# Tracing substitutions in a nanobody against a CheY-like receiver domain

The target is a response regulator receiver domain protein (CheY-like receiver) from Alphaproteobacteria.

Target sequence: MAEEDAPLVLYVEDEPAVLELGVSALEEGGFRVASASTGAGAIRQLETPDAAFAALVTDIDLGDNSSGWEVARRARELFPDLPVVYVSGGSAHEWASRGVPGSVMLTKPFALAQLVVAVSNATLERPGPGG

Starting nanobody, numbered sequentially rather than by an antibody scheme: QVQLVESGGGLVQAGGSLRLSCAASGIISNLLYMAWYRQDPGKQRALVARIMLAGYTRYDDSVKGRFTISRDNAKNTVHLQMNSLKPEDTAVYYCNAFDALEMEHYWGQGTQVTVSS

Backbone model:
Amino acid sequence: MAEEDAPLVLYVEDEPAVLELGVSALEEGGFRVASASTGAGAIRQLETPDAAFAALVTDIDLGDNSSGWEVARRARELFPDLPVVYVSGGSAHEWASRGVPGSVMLTKPFALAQLVVAVSNATLERPGPGG
Amino acid sequence: QVQLVESGGGLVQAGGSLRLSCAASGIISNLLYMAWYRQDPGKQRALVARIMLAGYTRYDDSVKGRFTISRDNAKNTVHLQMNSLKPEDTAVYYCNAFDALEMEHYWGQGTQVTVSS
């Protein structure tokens, strides 16, 4: 599928079943999705020279020495205006102090529609070129 | 529940133009994208053009440079400007919309476009 103008979302989630469902929902919504199962993997993708993401979706509690807080902070250092959607089961109370400015939080469990709407709204802050 | 109503189809000579329109009505929450598909006899519907709420577009290669998709987000309408029409553009064209909150696709009844040589 050659969707060259489709917005690319970086989705960071260490639980494979949750990642698969979120990726599928976002693709149904017309997004392209790059996925990472660790914070380190996500950061490597963000640091790729031609990286051009429309939004970041990251679980806060990842399965390595990094967290979604760190992934988002690095993303904003590289791309100051990148929209960020955090996903959390247990760290939602820290969002006010640790979340990057203008970010959105989704608390687990969430409906897949909530994810797609959150990402859709995020991309409205960075409208596409129109083709 | 979203209803899609197409208009603007018809018969046109090769080299001519048509403008298809589609209006969404009903309980509308989030039409993440709107699109035009075409259907040829014996085949599945194929994407012609799609436009997302944020303005991202996609075109089938056969229509790039000839067709332009646009939408009015306030009115939940989508248009397909079809220029330099060819006989092979003859098909039934369907409006499609994806509502992200409902995670549902909606389809119009279709409008016939016939391009005579």

All structures and binding effects described here are computed predictions, and none has been measured.

## Trial 1: G55N and Y56W

The sequence containing G55N and Y56W, both in CDR2, is predicted to bind more tightly and becomes the parent sequence, the basis for the next trial. Binder Y56 lies against target P7, G128 and P129 and hydrogen bonds to the R126 backbone. Tryptophan gives up that bond but extends the packing to target D5 and A6. Binder N55 settles against target G131, which glycine only grazes, while binder A54 loses target T123. Broader packing may explain the gain, though neither substitution is tested alone.

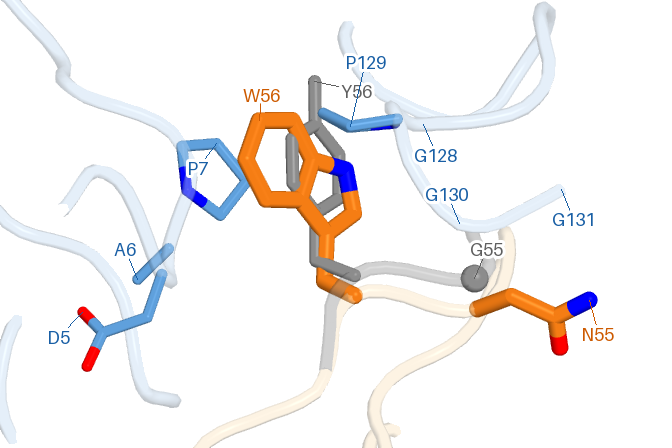
Y56W and G55N near target D5 to P7 and G128 to G131, with old side chains gray, new ones orange and target residues blue. Dashes in these pictures mark polar contacts in a single prediction; some don't hold up in repeat predictions, and the text doesn't count them.

## Trial 2: L53S and L101I

Summary for L53S in CDR2 and L101I in CDR3: a predicted setback, so neither is kept. Serine loses the leucine's hydrophobic contact with target L124, although binder M52 now reaches that residue. Isoleucine only brushes target V117, where leucine packs. The backbone hydrogen bond from binder A54 to target G128 also disappears, as does binder N55's contact with target G131, suggesting that CDR2 sits less securely.

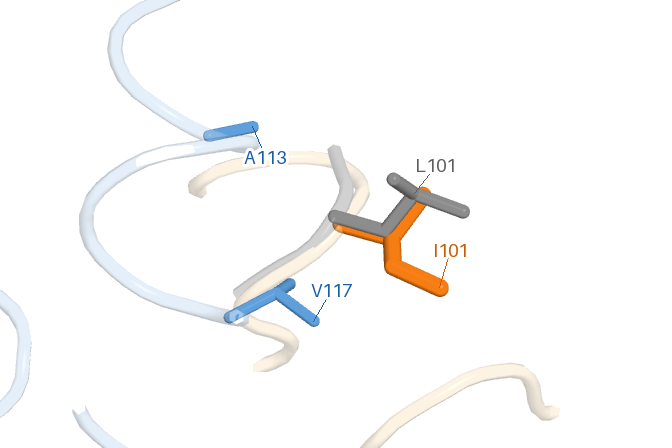
L101I beside target A113 and V117.

## Trial 3: F98R and M103F

For F98R and M103F in CDR3, predicted binding is much lower, and the parent sequence stands. In the parent, F98 covers target E28 and G29, and M103 meets target A25, A113 and V116. The variant cannot be placed confidently, so its contacts are unknown. Losing a ring that suits the exposed backbone around a glycine is one possible cause.

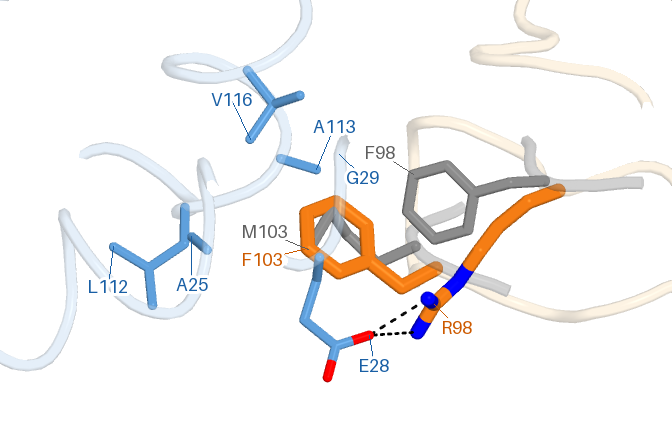
M103F and F98R with target A25, E28, G29, L112, A113 and V116.

## Trial 4: L101G

The sequence containing L101G in CDR3 binds more tightly in the prediction and becomes the parent sequence. Glycine gives up the leucine's packing against target V117, and binder N55 loses target G131, but binder A100 gains target V116. Removing a side chain may let the loop settle closer to this helix.

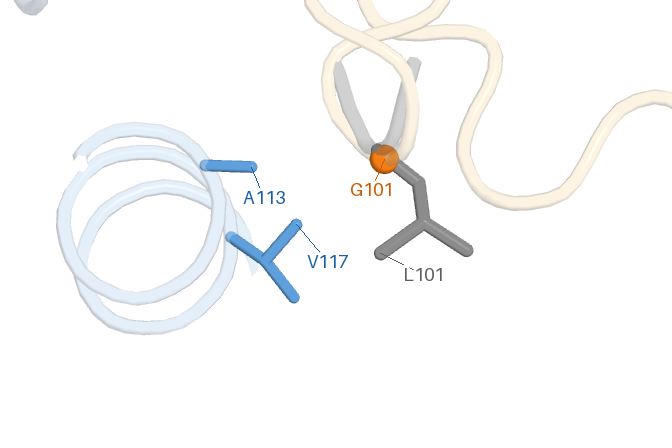
L101G beside target A113 and V117.

## Trial 5: N30D

Summary for N30D in CDR1: a computed setback, and it is dropped. Asparagine rests against target V117, whereas aspartate only skims V117, S120 and N121. The two have nearly the same shape, so the likely cost is a negative charge beside a partly hydrophobic, uncharged patch.

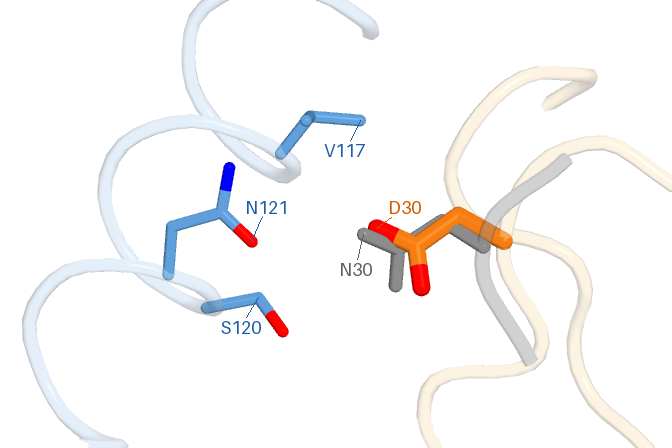
N30D near target V117, S120 and N121.

## Trial 6: R58L and A100L

For R58L in CDR2 and A100L in CDR3, modelled binding is far lower, and both are discarded. The parent's R58 touches target D5 and its A100 touches target V116, but no reliable arrangement emerges for the variant. Leucine may crowd a space that fits alanine, although the arginine's replacement could also contribute.

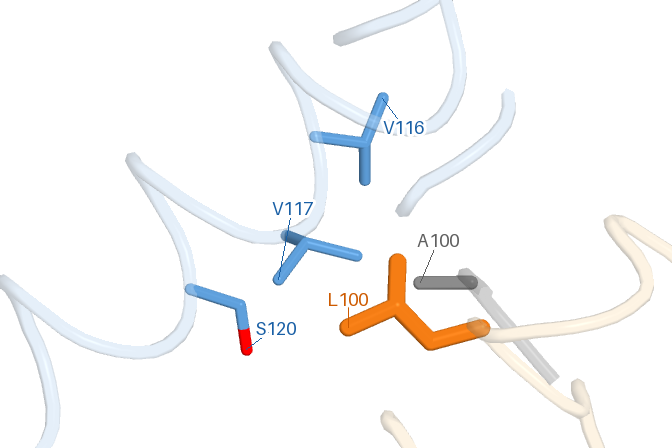
A100L near target V116, V117 and S120.

## Trial 7: R50V

The sequence containing R50V in CDR2 is predicted to bind far more loosely, so R50 stays. Arginine donates a hydrogen bond to the backbone of target G30, which a short, nonpolar valine side chain cannot do. The variant has no trustworthy bound structure, but this lone substitution suggests that arginine's reach and polar tip matter.

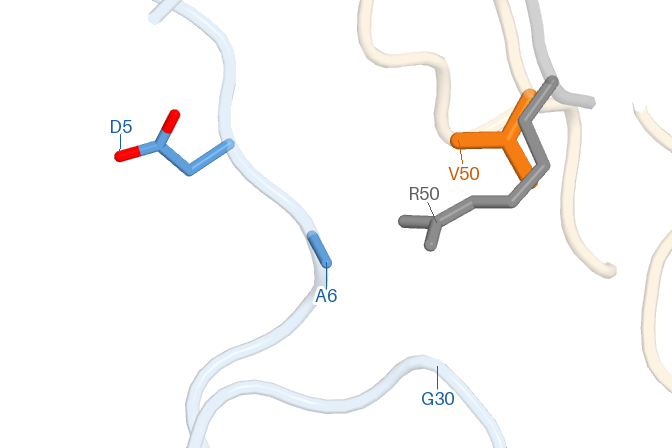
R50V with target D5, A6 and G30.

## Trial 8: N30S and F98Q

Summary for N30S in CDR1 and F98Q in CDR3: a large predicted setback, leaving the parent sequence unchanged. The original residues contact target V117 and target E28 and G29, respectively, and where their replacements sit is uncertain. Both polar replacements of F98 have fared badly, which points to a need for its ring, though each comes with a second substitution.

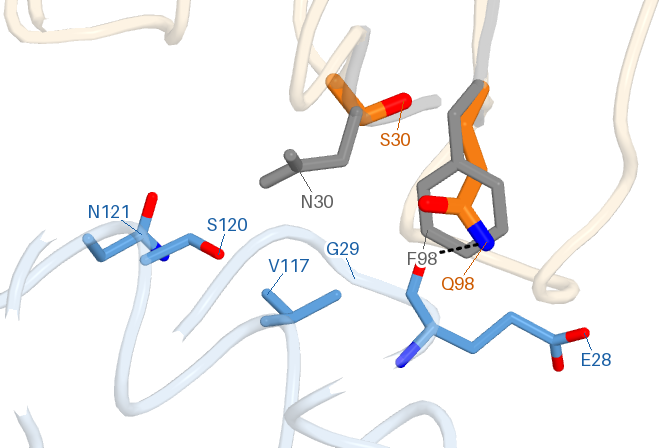
F98Q and N30S with target E28, G29, V117, S120 and N121.

## Trial 9: N30I and L32V

For N30I and L32V in CDR1, computed binding is lower, and neither carries forward. Isoleucine preserves the contact with target V117. Valine still meets target G29 and F31 but loses S120, and binder Y33 loses a hydrogen bond to the target E28 backbone. Position 32 may need a longer side chain to span this site.

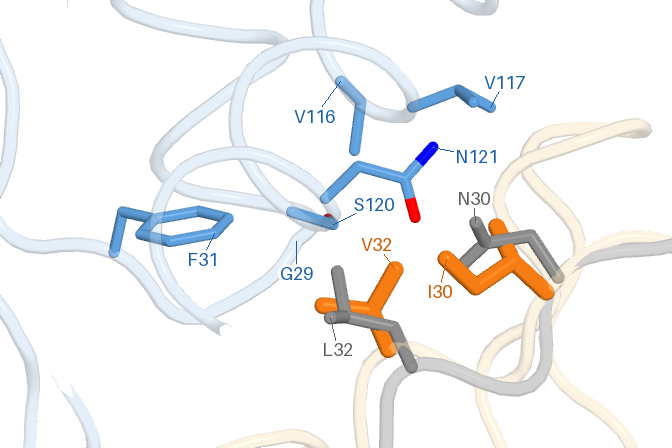
L32V and N30I near target G29, F31, V117 and S120.

## Trial 10: Y33I and M103F

The sequence containing Y33I in CDR1 and M103F in CDR3 is expected to bind more tightly and becomes the parent sequence. Isoleucine keeps the packing against target G29 without tyrosine's bond to the E28 backbone. Phenylalanine retains methionine's contacts with target A25, A113 and V116 and adds E28, plausibly covering these helices more fully.

Elsewhere, binder R50 gains a hydrogen bond to the target D5 backbone, binder N55 regains target G131, and binder N30 loses target V117. Neither substitution earns sole credit, but tolerance of F103 here makes F98R the likelier problem in trial 3.

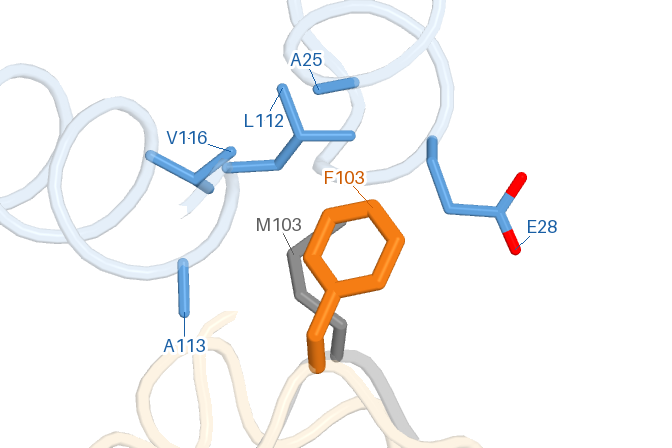
M103F among target A25, E28, L112, A113 and V116.

## Trial 11: L32Q and R58A

Summary for L32Q in CDR1 and R58A in CDR2: a predicted improvement, and both enter the parent sequence. Like leucine, glutamine lies against target G29 and F31, but its amide also hydrogen bonds to the G29 backbone and to S120. Alanine trades arginine's salt bridge with target D5 for contact with target M1, which binder framework residue L47 now touches too.

Binder N30 recovers target V117, while binder R50 loses its bond to target G30 and binder F103 loses target V116. Glutamine's new bonds are an appealing explanation, but their effect cannot be separated from that of R58A.

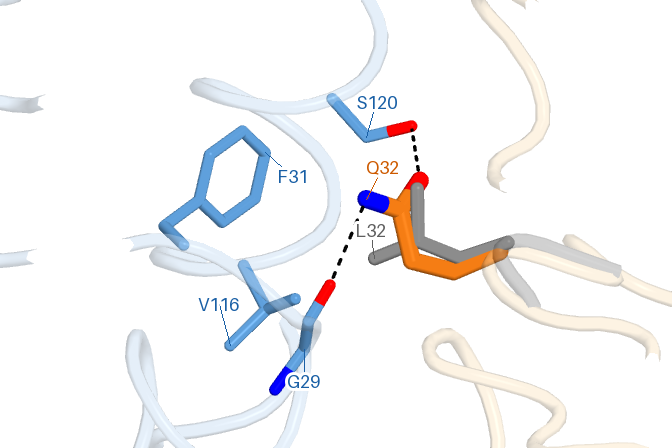
L32Q with target G29, F31, V116 and S120.

## Trial 12: A100F and G101I

For A100F and G101I in CDR3, predicted binding is much lower, and the pair is rejected. The parent's A100 sits against target V116, with its G101 just grazing target A113 and V117. The bulkier variant finds no dependable placement. Together with trial 6, this suggests that the loop has little room here.

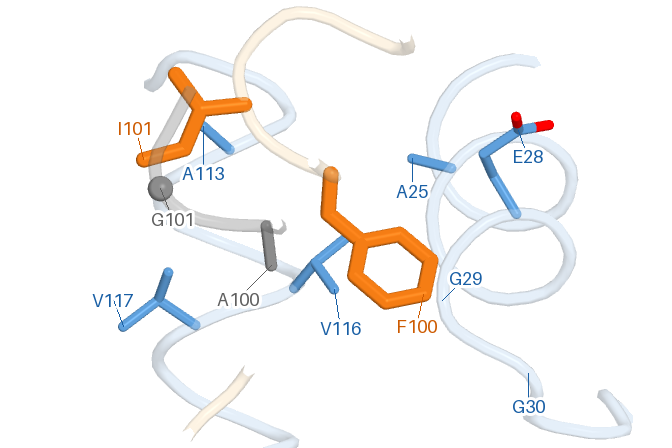
A100F and G101I laid onto the earlier design's pose, near target A25, E28, G29, A113, V116 and V117.

## Trial 13: I33S

The sequence containing I33S in CDR1 binds far more loosely in the model, so I33 stays. Isoleucine covers target G29, whereas serine makes no lasting contact, and binder W56 loses target D5 and A6. New contacts from binder K64, F103 and H105, including a K64 salt bridge to target D5, do not compensate. Nonpolar bulk over target G29 appears important.

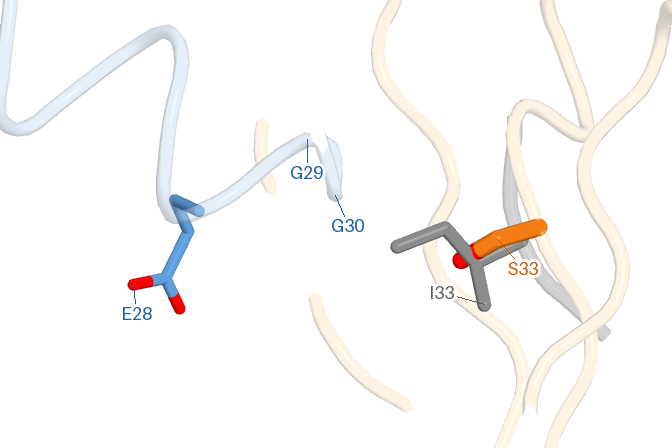
I33S beside target E28, G29 and G30.

## Trial 14: G101I

Summary for G101I alone: a modelled setback, and glycine remains in CDR3. Isoleucine, like glycine, only brushes target A113 and V117, while binder N30 loses its contact with target V117 and a hydrogen bond to S120. The added bulk seems to disturb CDR1 without buying any packing. The milder loss than in trial 12 implies that A100F adds harm there.

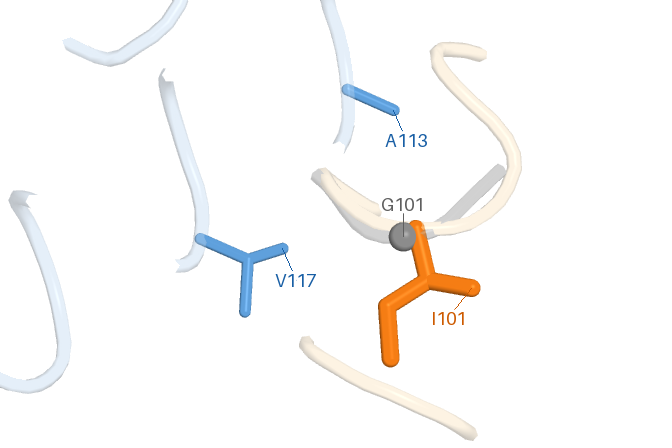
G101I beside target A113 and V117.

## Trial 15: N55Y and T57D

For N55Y and T57D in CDR2, expected binding is far lower, and the parent sequence holds. Tyrosine loses asparagine's contact with target G131 and merely skims G128. Aspartate, like threonine, lies at the fringe of target D5, where like charges may repel. Binder N30, Q32 and L47 also lose interactions with target S120, F31 and M1, respectively, hinting at a wider shift.

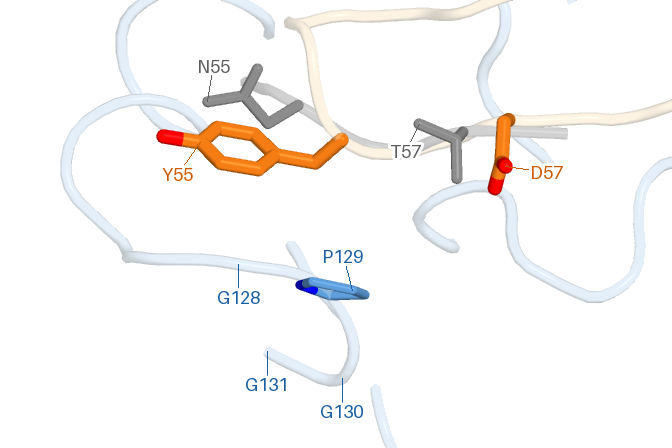
N55Y and T57D with target G128 to G131.

## Trial 16: M52L and Y59R

The sequence containing M52L and Y59R in CDR2 is predicted to bind much more loosely and is set aside. Leucine keeps methionine's contacts with target P7 and G30 but misses F31. Arginine, like tyrosine, hardly engages the target's N-terminus. Binder N30 also loses target V117 and S120. Methionine's longer, flexible chain may fit better, but the contacts do not clearly explain so large a drop.

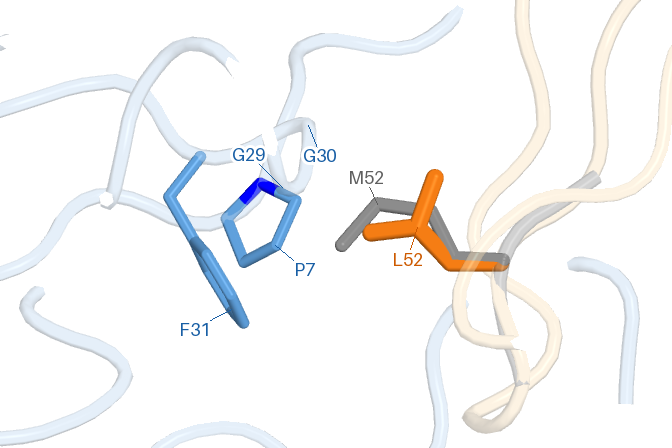
M52L among target P7, G29, G30 and F31.

## Trial 17: Q32S and A58G

Summary for Q32S in CDR1 and A58G in CDR2: a computed setback, so neither is adopted. Serine loses glutamine's packing and its hydrogen bonds to target G29 and S120, and glycine loses target M1. Binder N30 switches its hydrogen bond from target S120 to N121, and binder I33 gains target G30. As in trial 9, reach at position 32 seems to matter.

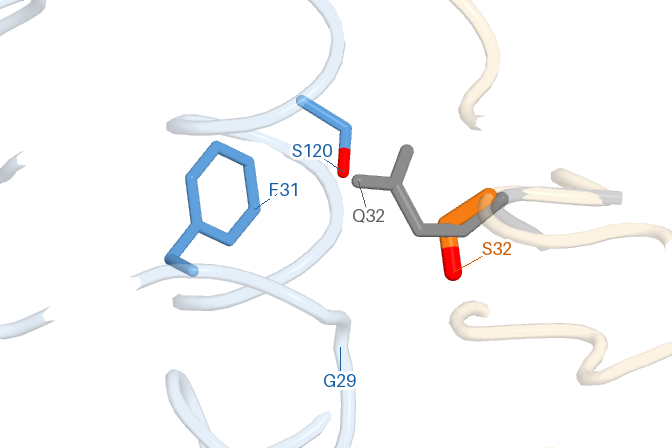
Q32S near target G29, F31 and S120.

## Trial 18: I33V and W56Y

For I33V in CDR1 and W56Y in CDR2, predicted binding is about steady, and the parent sequence is retained. Valine covers target G29 as isoleucine does. Tyrosine keeps target P7, G128 and P129, losing D5 and A6 but adding P127. Both conservative substitutions may be tolerated, or their effects may cancel.

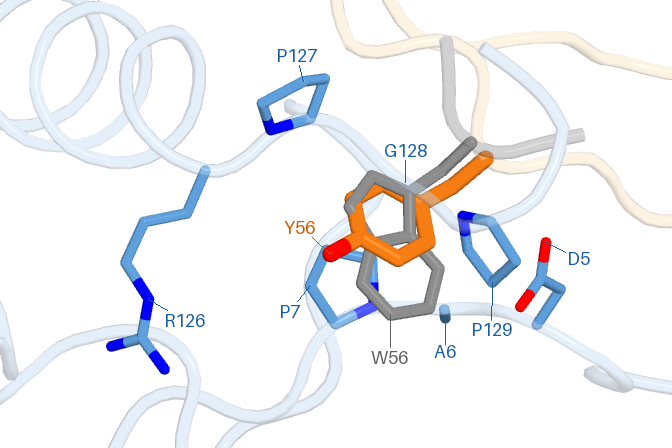
W56Y with target D5 to P7 and R126 to P129.

## The final design and what this target wants

The best design comes from trial 11. It carries L32Q, Y33I, G55N, Y56W, R58A, L101G and M103F, has a confidently modelled interface, and is predicted to bind far better than the starting nanobody.

Final sequence: QVQLVESGGGLVQAGGSLRLSCAASGIISNLQIMAWYRQDPGKQRALVARIMLANWTAYDDSVKGRFTISRDNAKNTVHLQMNSLKPEDTAVYYCNAFDAGEFEHYWGQGTQVTVSS

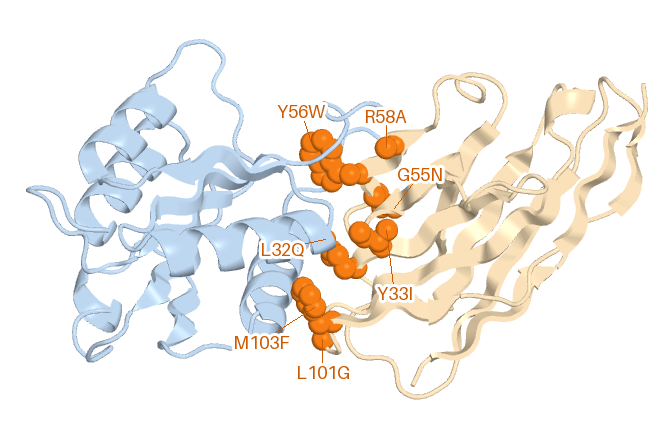
The final complex, with the target pale blue, the binder pale orange and side chains that differ from the start as orange spheres.

Around target E28 to F31, the predictions favor nonpolar cover from the binder: isoleucine or perhaps valine at 33, and probably methionine at 52 and phenylalanine at 98. They also favor polar groups that reach their partners, with binder Q32 bridging target G29 and S120, binder N30 bonding to target S120, and binder R50 reaching the target backbone.

Toward target P7 and the C-terminal stretch, the favored binder has an aromatic residue at 56 and keeps L53, A54 and N55. Against the helix bearing target A113 to V117, it pairs phenylalanine at 103 with small residues at 100 and 101. Alanine serves at binder position 58, with no salt bridge needed.

The clearest things to avoid, each tested alone, are valine at binder position 50, serine at 33, aspartate at 30 and a bulky aliphatic residue at 101. With less certainty, paired substitutions also argue against a polar residue at 98, bulk at 100, a short side chain at 32, and tyrosine at 55 together with aspartate at 57.